Scientist: The target is the archaeal 50S ribosomal protein L30: MKIAIVKVRGRRNISPRIAKTLELLNLERTNNCVVIEDTPQNMGMVQVCKDYITYGPIGEKTLFELLRKRGEKGGRKLREVMEEEEIKQATSKIMHEEKVQNFADPVFRLHPPGKGYKNIKKPAPEGDLGRRNEMDSLVKKMM

The starting nanobody, numbered sequentially along its chain, is: QVQLQESGGGLVQPGGSLRLSCAASGTIDDSFLMGWYRQAPGKERELVASILGDSITYYAESVEGRFTISRDNVKNTLYLQMNSLKPEDTAMYYCRDGFSRSWGQGTQVTVSS

Predicted complex (target, then binder):
Amino acid sequence: MKIAIVKVRGRRNISPRIAKTLELLNLERTNNCVVIEDTPQNMGMVQVCKDYITYGPIGEKTLFELLRKRGEKGGRKLREVMEEEEIKQATSKIMHEEKVQNFADPVFRLHPPGKGYKNIKKPAPEGDLGRRNEMDSLVKKMM
Amino acid sequence: QVQLQESGGGLVQPGGSLRLSCAASGTIDDSFLMGWYRQAPGKERELVASILGDSITYYAESVEGRFTISRDNVKNTLYLQMNSLKPEDTAMYYCRDGFSRSWGQGTQVTVSS
């Protein structure tokens, strides 16, 4: 299953283990987003970083808009070099079997969500950290 | 700029096969998208097939299962193997490089009895 992961906070006091894990996930900057498979290995890394990220399932429609609006490869926007039907097919392939990095740069640099985060120091639903079911709505606010 | 030259078009009977080639002059980024488009008289140019890198392919629904796109990065050549050709496949076929946004001159494919 594909999940989106967003880094919601940065800090100076981050432990070396957590910092390295965020680096391995390509989540070094706040508001960066990656879309990866929920493998045991990936979920282990997510658990290490749980106090700095939010994550959850991403829908195919949201991934399509993410690729179309924010996707890049080789310093160019995907929408400049791919037809909409090609992006749609890439989206379908990513949702079923392929990795984002086969089609685009592995990280999406997003804006802060409209109206900001709720609380970056508390878990969902009261704050922003950890697993959420409504990941699509967050990602859409950040495009 | 990349210059592209198509070849391999011609007249063929329905059910026949052709292999189109697109030779590129210059450096092609093999991690970028290349594709075949076609334009029939009075119609808009349409995407037929594309390939990203060496194995990630897209096919238009009208040609899926009949056409195969491939590339040879050593020869800087893009191919389109067209099998089970139909009269509706008749068009001018163009090669495109997504990185440079370059087009070739086109090669005519005519499927007619």

Colleague: All structures and binding changes here are a computational model's predictions, not measurements.

Scientist: What does L52D do in the binder's CDR2?

Colleague: The starting design has no reliable placement on the target, so L52 has no contacts to go by. The substitution is predicted to be deleterious. The variant's placement is just as uncertain, leaving no structural explanation.

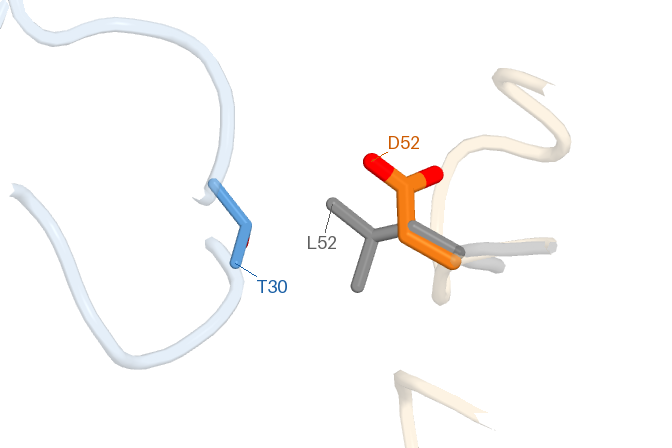
L52D near target T30, with the old binder overlaid on the new pose, the old side chain gray, the new one orange and target residues blue. Dashes in these pictures mark polar contacts in a single prediction; only those that persist from model to model count as bonds in the text.

Scientist: And G98E, in CDR3?

Colleague: G98 likewise has no defined partner. Predicted affinity falls, and the starting design remains the parent. Glutamate adds charge and restricts the backbone, but with the complex still unsettled I can't blame either.

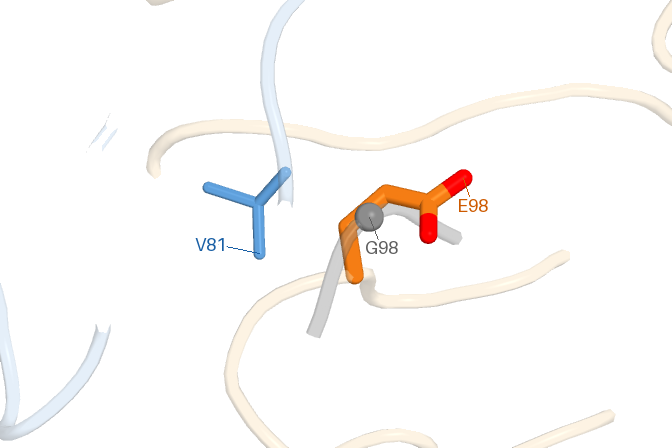
G98E beside target V81.

Scientist: What about S31I in CDR1 together with I56G and Y58F in CDR2?

Colleague: None of the old residues has dependable contacts. The combination is favored by the calculation and becomes the parent. A defined interface appears, with binder F58 against target E86, Q89, A90 and F103. G56 grazes target F103, and I31 makes no consistent contact. Phenylalanine may suit that helical surface because it has no hydroxyl to bury, but the substitutions come together, so none earns the credit alone.

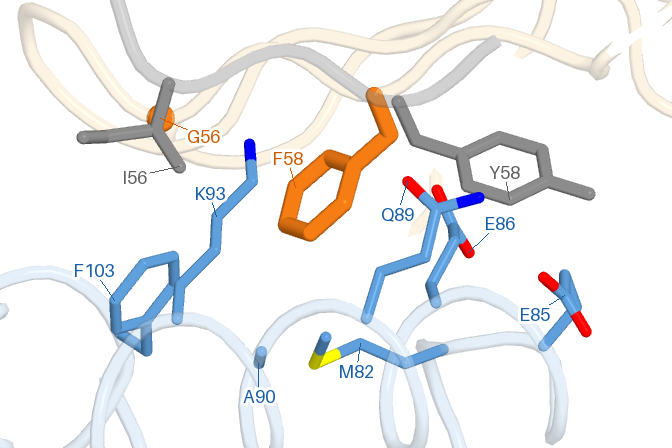
Y58F and I56G with target M82, E85, E86, Q89, A90, K93 and F103.

Scientist: Suppose that parent takes S50Y in CDR2, plus S100T and R101K in CDR3.

Colleague: Binder S50 hydrogen-bonds to target E86, S100 has no regular partner, and R101 brushes target R76 and E80. The predicted effect is negative, and the binding mode becomes uncertain. Tyrosine may be too large for the serine's place, though the other substitutions could contribute.

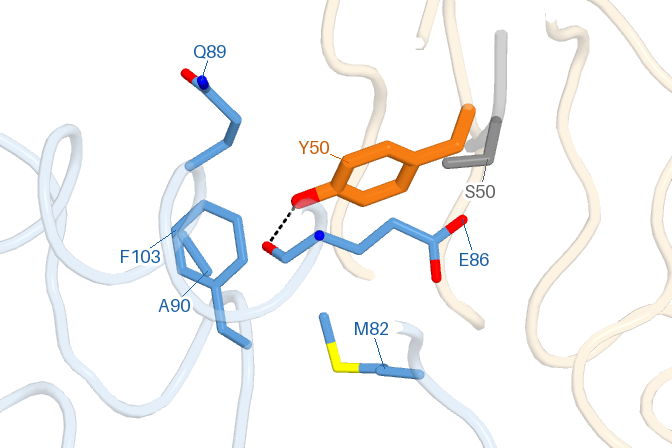
S50Y with target M82, E86, Q89, A90 and F103.

Scientist: How does F58L fare?

Colleague: The ring it replaces lies against target E86, Q89, A90 and F103. The change is predicted to be neutral, so the parent keeps F58. Leucine reaches the same residues. Binder E64 and R96 gain salt bridges to target K93 and E83, respectively, while Y37, T57 and Y59 lose hydrogen bonds to the target. Those shifts may roughly cancel.

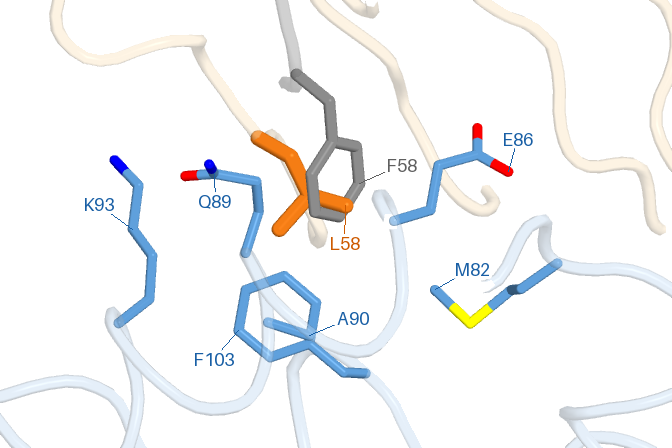
F58L with target M82, E86, Q89, A90, K93 and F103.

Scientist: And next door, Y59H?

Colleague: Binder Y59 hydrogen-bonds through its backbone to target Q89. Histidine is disfavored by the calculation, and the nanobody no longer docks reliably. It could offer the same backbone bond, so the contacts don't explain this. Perhaps the tyrosine supports the local structure.

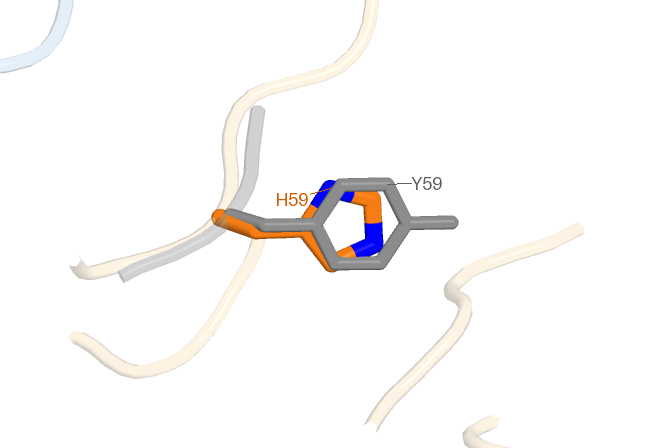
Y59H, with no target residue near enough to show.

Scientist: What happens with F99L in CDR3?

Colleague: F99 rests against target K73 and V81, with a backbone hydrogen bond to R76. Predicted affinity rises, making this the new parent. L99 only leans on target R76, but binder F32 now meets R76 and V81, and binder L52 reaches K73. The smaller side chain may let other residues settle closer.

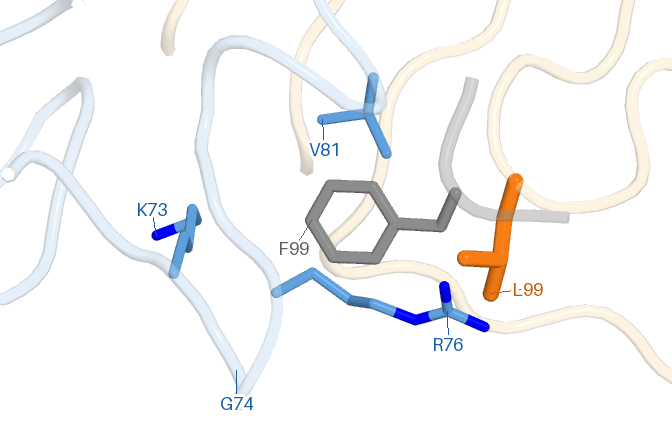
F99L with target K73, G74, R76 and V81.

Scientist: What if G56I restores the original isoleucine?

Colleague: The glycine only skims target N102 and F103. The substitution is predicted to be beneficial and is carried forward. I56 contacts target K93 and F103, and binder F58 also gains K93. The added carbon probably covers the phenyl ring and the lysine's nonpolar stem. That seems to outweigh binder F32 leaving target R76, L52 leaving K73, and R101 approaching the like-charged R76.

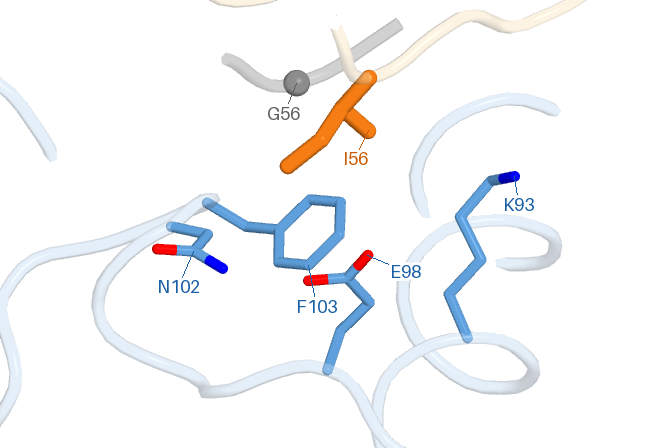
G56I with target K93, E98, N102 and F103.

Scientist: How about I31M, S50T and L52I together?

Colleague: I31 lightly touches target K73, S50 bonds to E86, and L52 sits against F103. Predicted affinity falls sharply. T50 and I52 keep those partners, while M31 has no stable one. Binder L33 gains target V81, but F32 loses it, and Y59 loses its bond to Q89. Branching near the backbone at 50 and 52 might shift the fit, although no single cause is isolated.

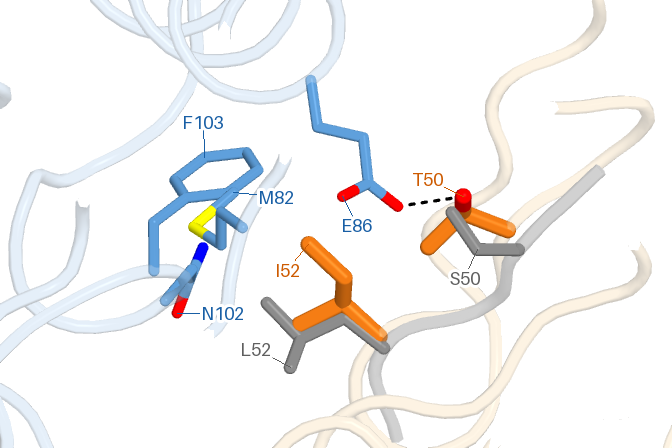
L52I and S50T with target M82, E86, N102 and F103.

Scientist: And T57D in CDR2, with G98D and R101P in CDR3?

Colleague: T57's backbone bonds to target K93, and G98 grazes V81. R101 bonds to the backbone of target E80 while lying near R76. The set is predicted to be strongly deleterious, with no dependable complex. New negative charges may suit this acidic region poorly, or proline may distort CDR3.

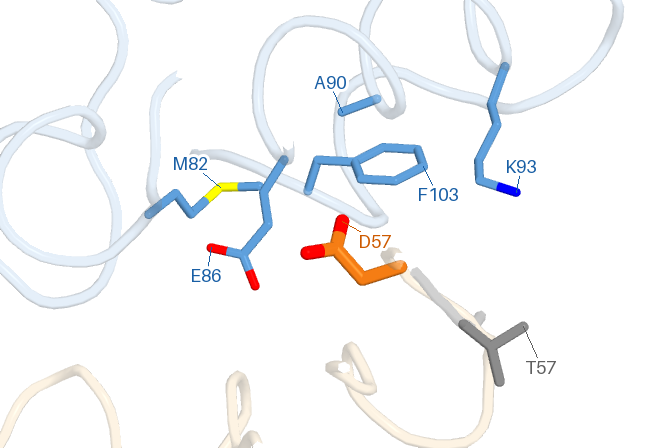
T57D overlaid on the parent's pose, with target M82, E86, A90, K93 and F103.

Scientist: What does F58M do?

Colleague: F58 now spans target E86, Q89, A90, K93 and F103. The predicted effect is negative. Methionine retains only E86 and Q89. Binder Y37 switches its hydrogen bond from target E83 to E86, and L47 and R96 pick up target E85 and the V81 backbone. A flexible chain apparently covers this patch less well than a flat ring.

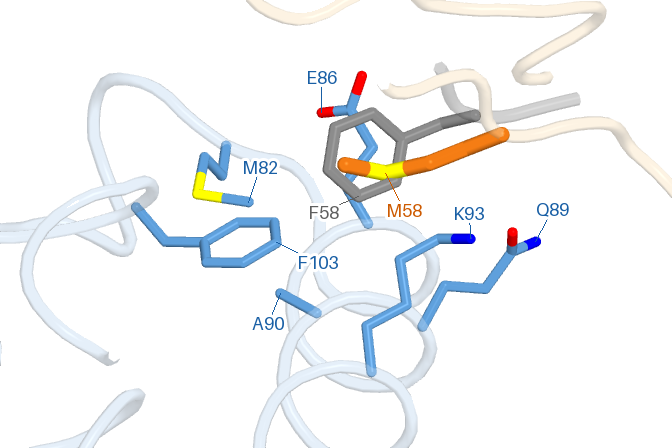
F58M with target M82, E86, Q89, A90, K93 and F103.

Scientist: And F58I?

Colleague: It replaces the same ring across target E86 to F103, and the calculation strongly disfavors it. Isoleucine reaches only target Q89, while binder F32 loses V81 and Y37 loses its E83 bond. Being hydrophobic seems insufficient without the right reach and shape.

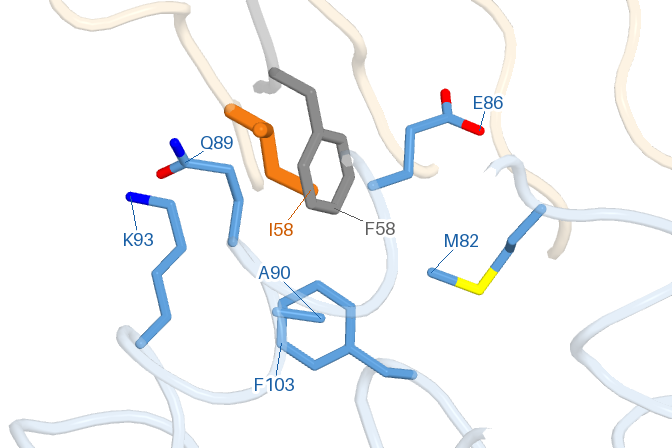
F58I with target M82, E86, Q89, A90, K93 and F103.

Scientist: What about F58L again, now that the parent carries I56 and L99?

Colleague: Here the ring touches target K93 as well as its earlier partners. This time predicted affinity drops steeply. Leucine holds target E86, Q89 and K93 but misses A90 and F103, and binder Y37 loses its E83 bond. Leucine covered A90 and F103 in the earlier, neutral variant, so its tolerance appears to depend on the surrounding residues.

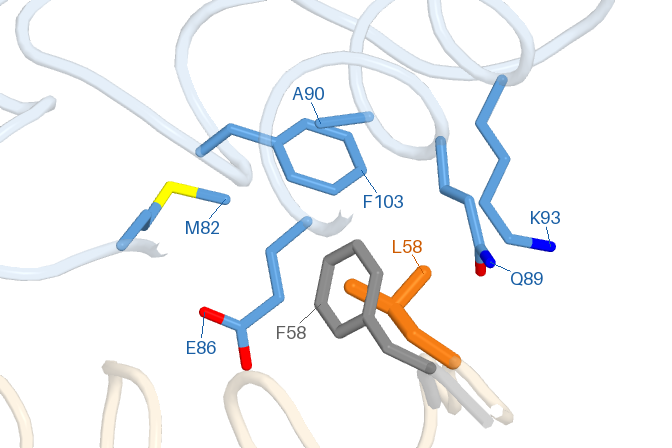
F58L in the current parent, with target M82, E86, Q89, A90, K93 and F103.

Scientist: What comes of combining L52Y, F58N and G98V?

Colleague: L52 and F58 share target F103, F58 also covers the E86 to K93 stretch, and G98 is just within reach of V81. The predicted effect is strongly negative, and the model can't place the binder with confidence. A small polar residue at 58 is a plausible cause, but added bulk at 52 or 98 could matter too.

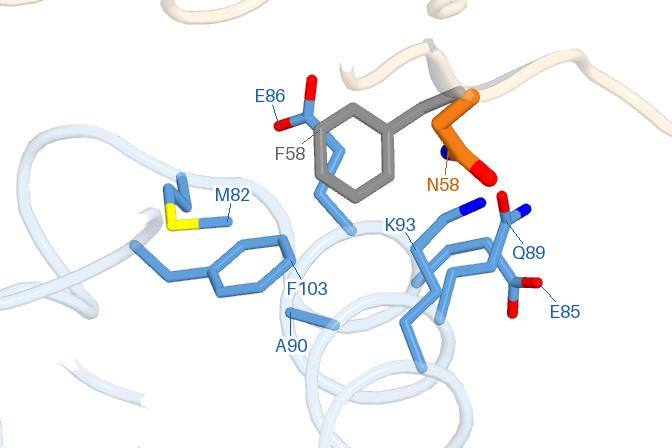
F58N overlaid on the parent's pose, with target M82, E85, E86, Q89, A90, K93 and F103.

Scientist: And F58R alone?

Colleague: The ring's partners include acidic E86, basic K93 and nonpolar A90 and F103 on the target. Arginine is predicted to be highly deleterious, and no clear binding mode remains. Despite the nearby glutamate, this site probably rewards nonpolar coverage more than charge pairing.

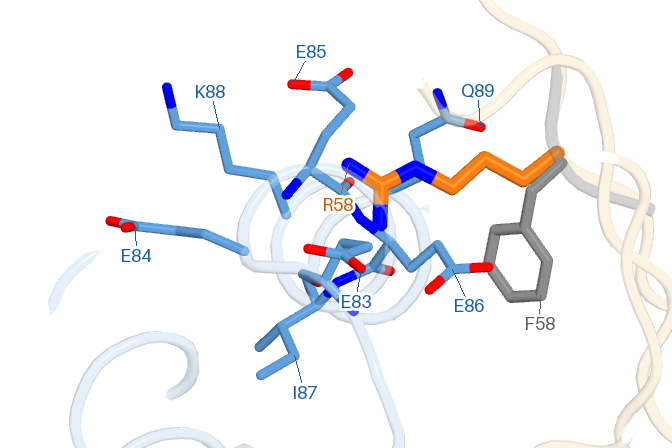
F58R overlaid on the parent's pose, with target residues E83 through Q89.

Scientist: How does R101Q compare?

Colleague: Binder R101 bonds to the backbone of target E80, close to the positive charge of target R76. Predicted affinity is essentially unchanged, and the arginine stays. Glutamine keeps the hydrogen bond without the like-charge pairing, and binder L99 gains target V81. The repulsion presumably costs little.

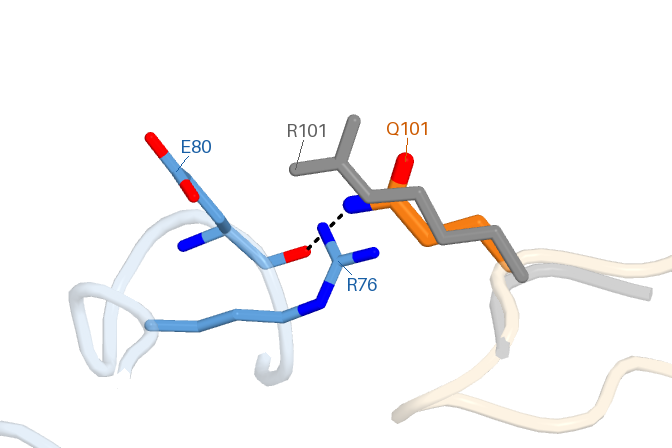
R101Q with target R76 and E80.

Scientist: What about trimming CDR2 with I56V?

Colleague: I56 lies against target K93 and F103. The calculation disfavors valine. It keeps F103 but loses K93, as does binder F58. Binder L52 regains target K73 and R101 moves away from R76, evidently without compensating. As with glycine, the shorter residue seems unable to reach the lysine.

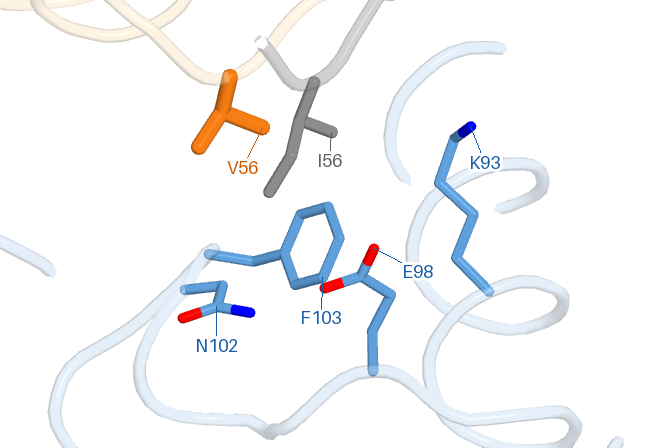
I56V with target K93, E98, N102 and F103.

Scientist: And L33P in CDR1?

Colleague: L33 contacts target M82. Predicted affinity rises substantially, and the variant becomes the parent. Proline keeps M82 and adds target E86. Binder I31 now nestles against target K73 and bonds to it through its own backbone, F32 regains R76, and R101 no longer crowds that arginine. Proline restricts the backbone, so it may hold CDR1 in a shape that fits this surface.

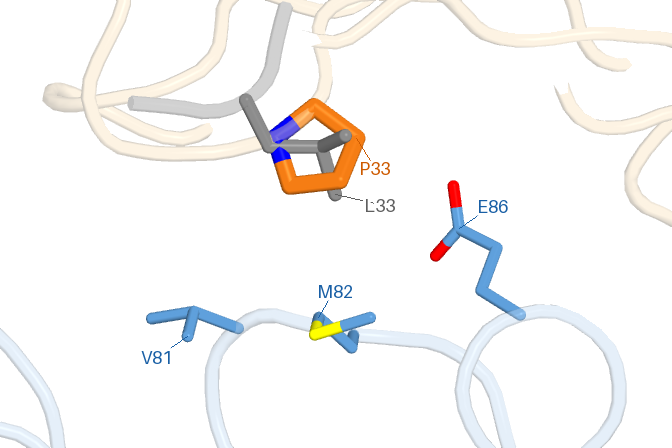
L33P with target V81, M82 and E86.

Scientist: Which design is best overall?

Colleague: That one, with S31I, L33P, Y58F and F99L relative to the start, and isoleucine back at 56. It has a confidently modelled interface and far stronger predicted binding than the starting design.

Its sequence is: QVQLQESGGGLVQPGGSLRLSCAASGTIDDIFPMGWYRQAPGKERELVASILGDSITFYAESVEGRFTISRDNVKNTLYLQMNSLKPEDTAMYYCRDGLSRSWGQGTQVTVSS

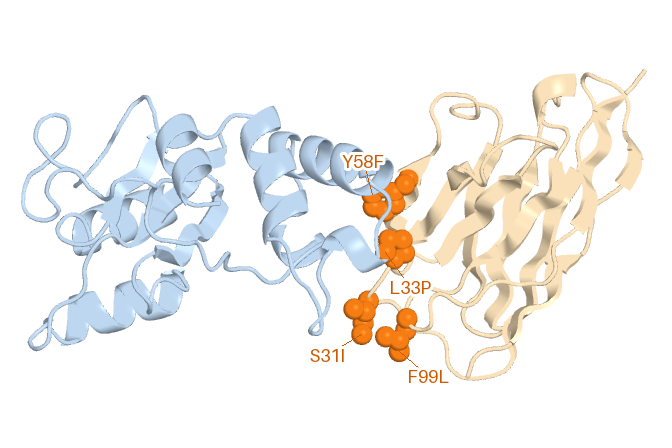
The final complex, with the target pale blue, the binder pale orange and the side chains that differ from the start as orange spheres.

Scientist: So what does this target want from a binder?

Colleague: The predictions favor nonpolar coverage of its helices and neighboring loops. In CDR2, that means phenylalanine at 58 across target E86, Q89, A90, K93 and F103, isoleucine at 56 long enough to reach K93, and leucine at 52 beside F103. In CDR1, they favor proline at 33 against target M82 and E86, with I31 and F32 covering the K73, R76 and V81 patch. In CDR3, leucine is preferred to phenylalanine at 99.

Polar contacts complete the modelled interface. Binder S50 hydrogen-bonds to target E86, and the backbones of T57 and Y59 bond to K93 and Q89. Target E83 takes a hydrogen bond from framework Y37 and a salt bridge from R96, with binder L47 alongside. Position 101 tolerated glutamine as well as arginine.

The predictions argue against replacing the ring at 58 with an aliphatic or charged side chain, shortening 56, or putting histidine at 59. Acidic residues at 52 and 98 are also disfavored, though that evidence comes from uncertain complexes.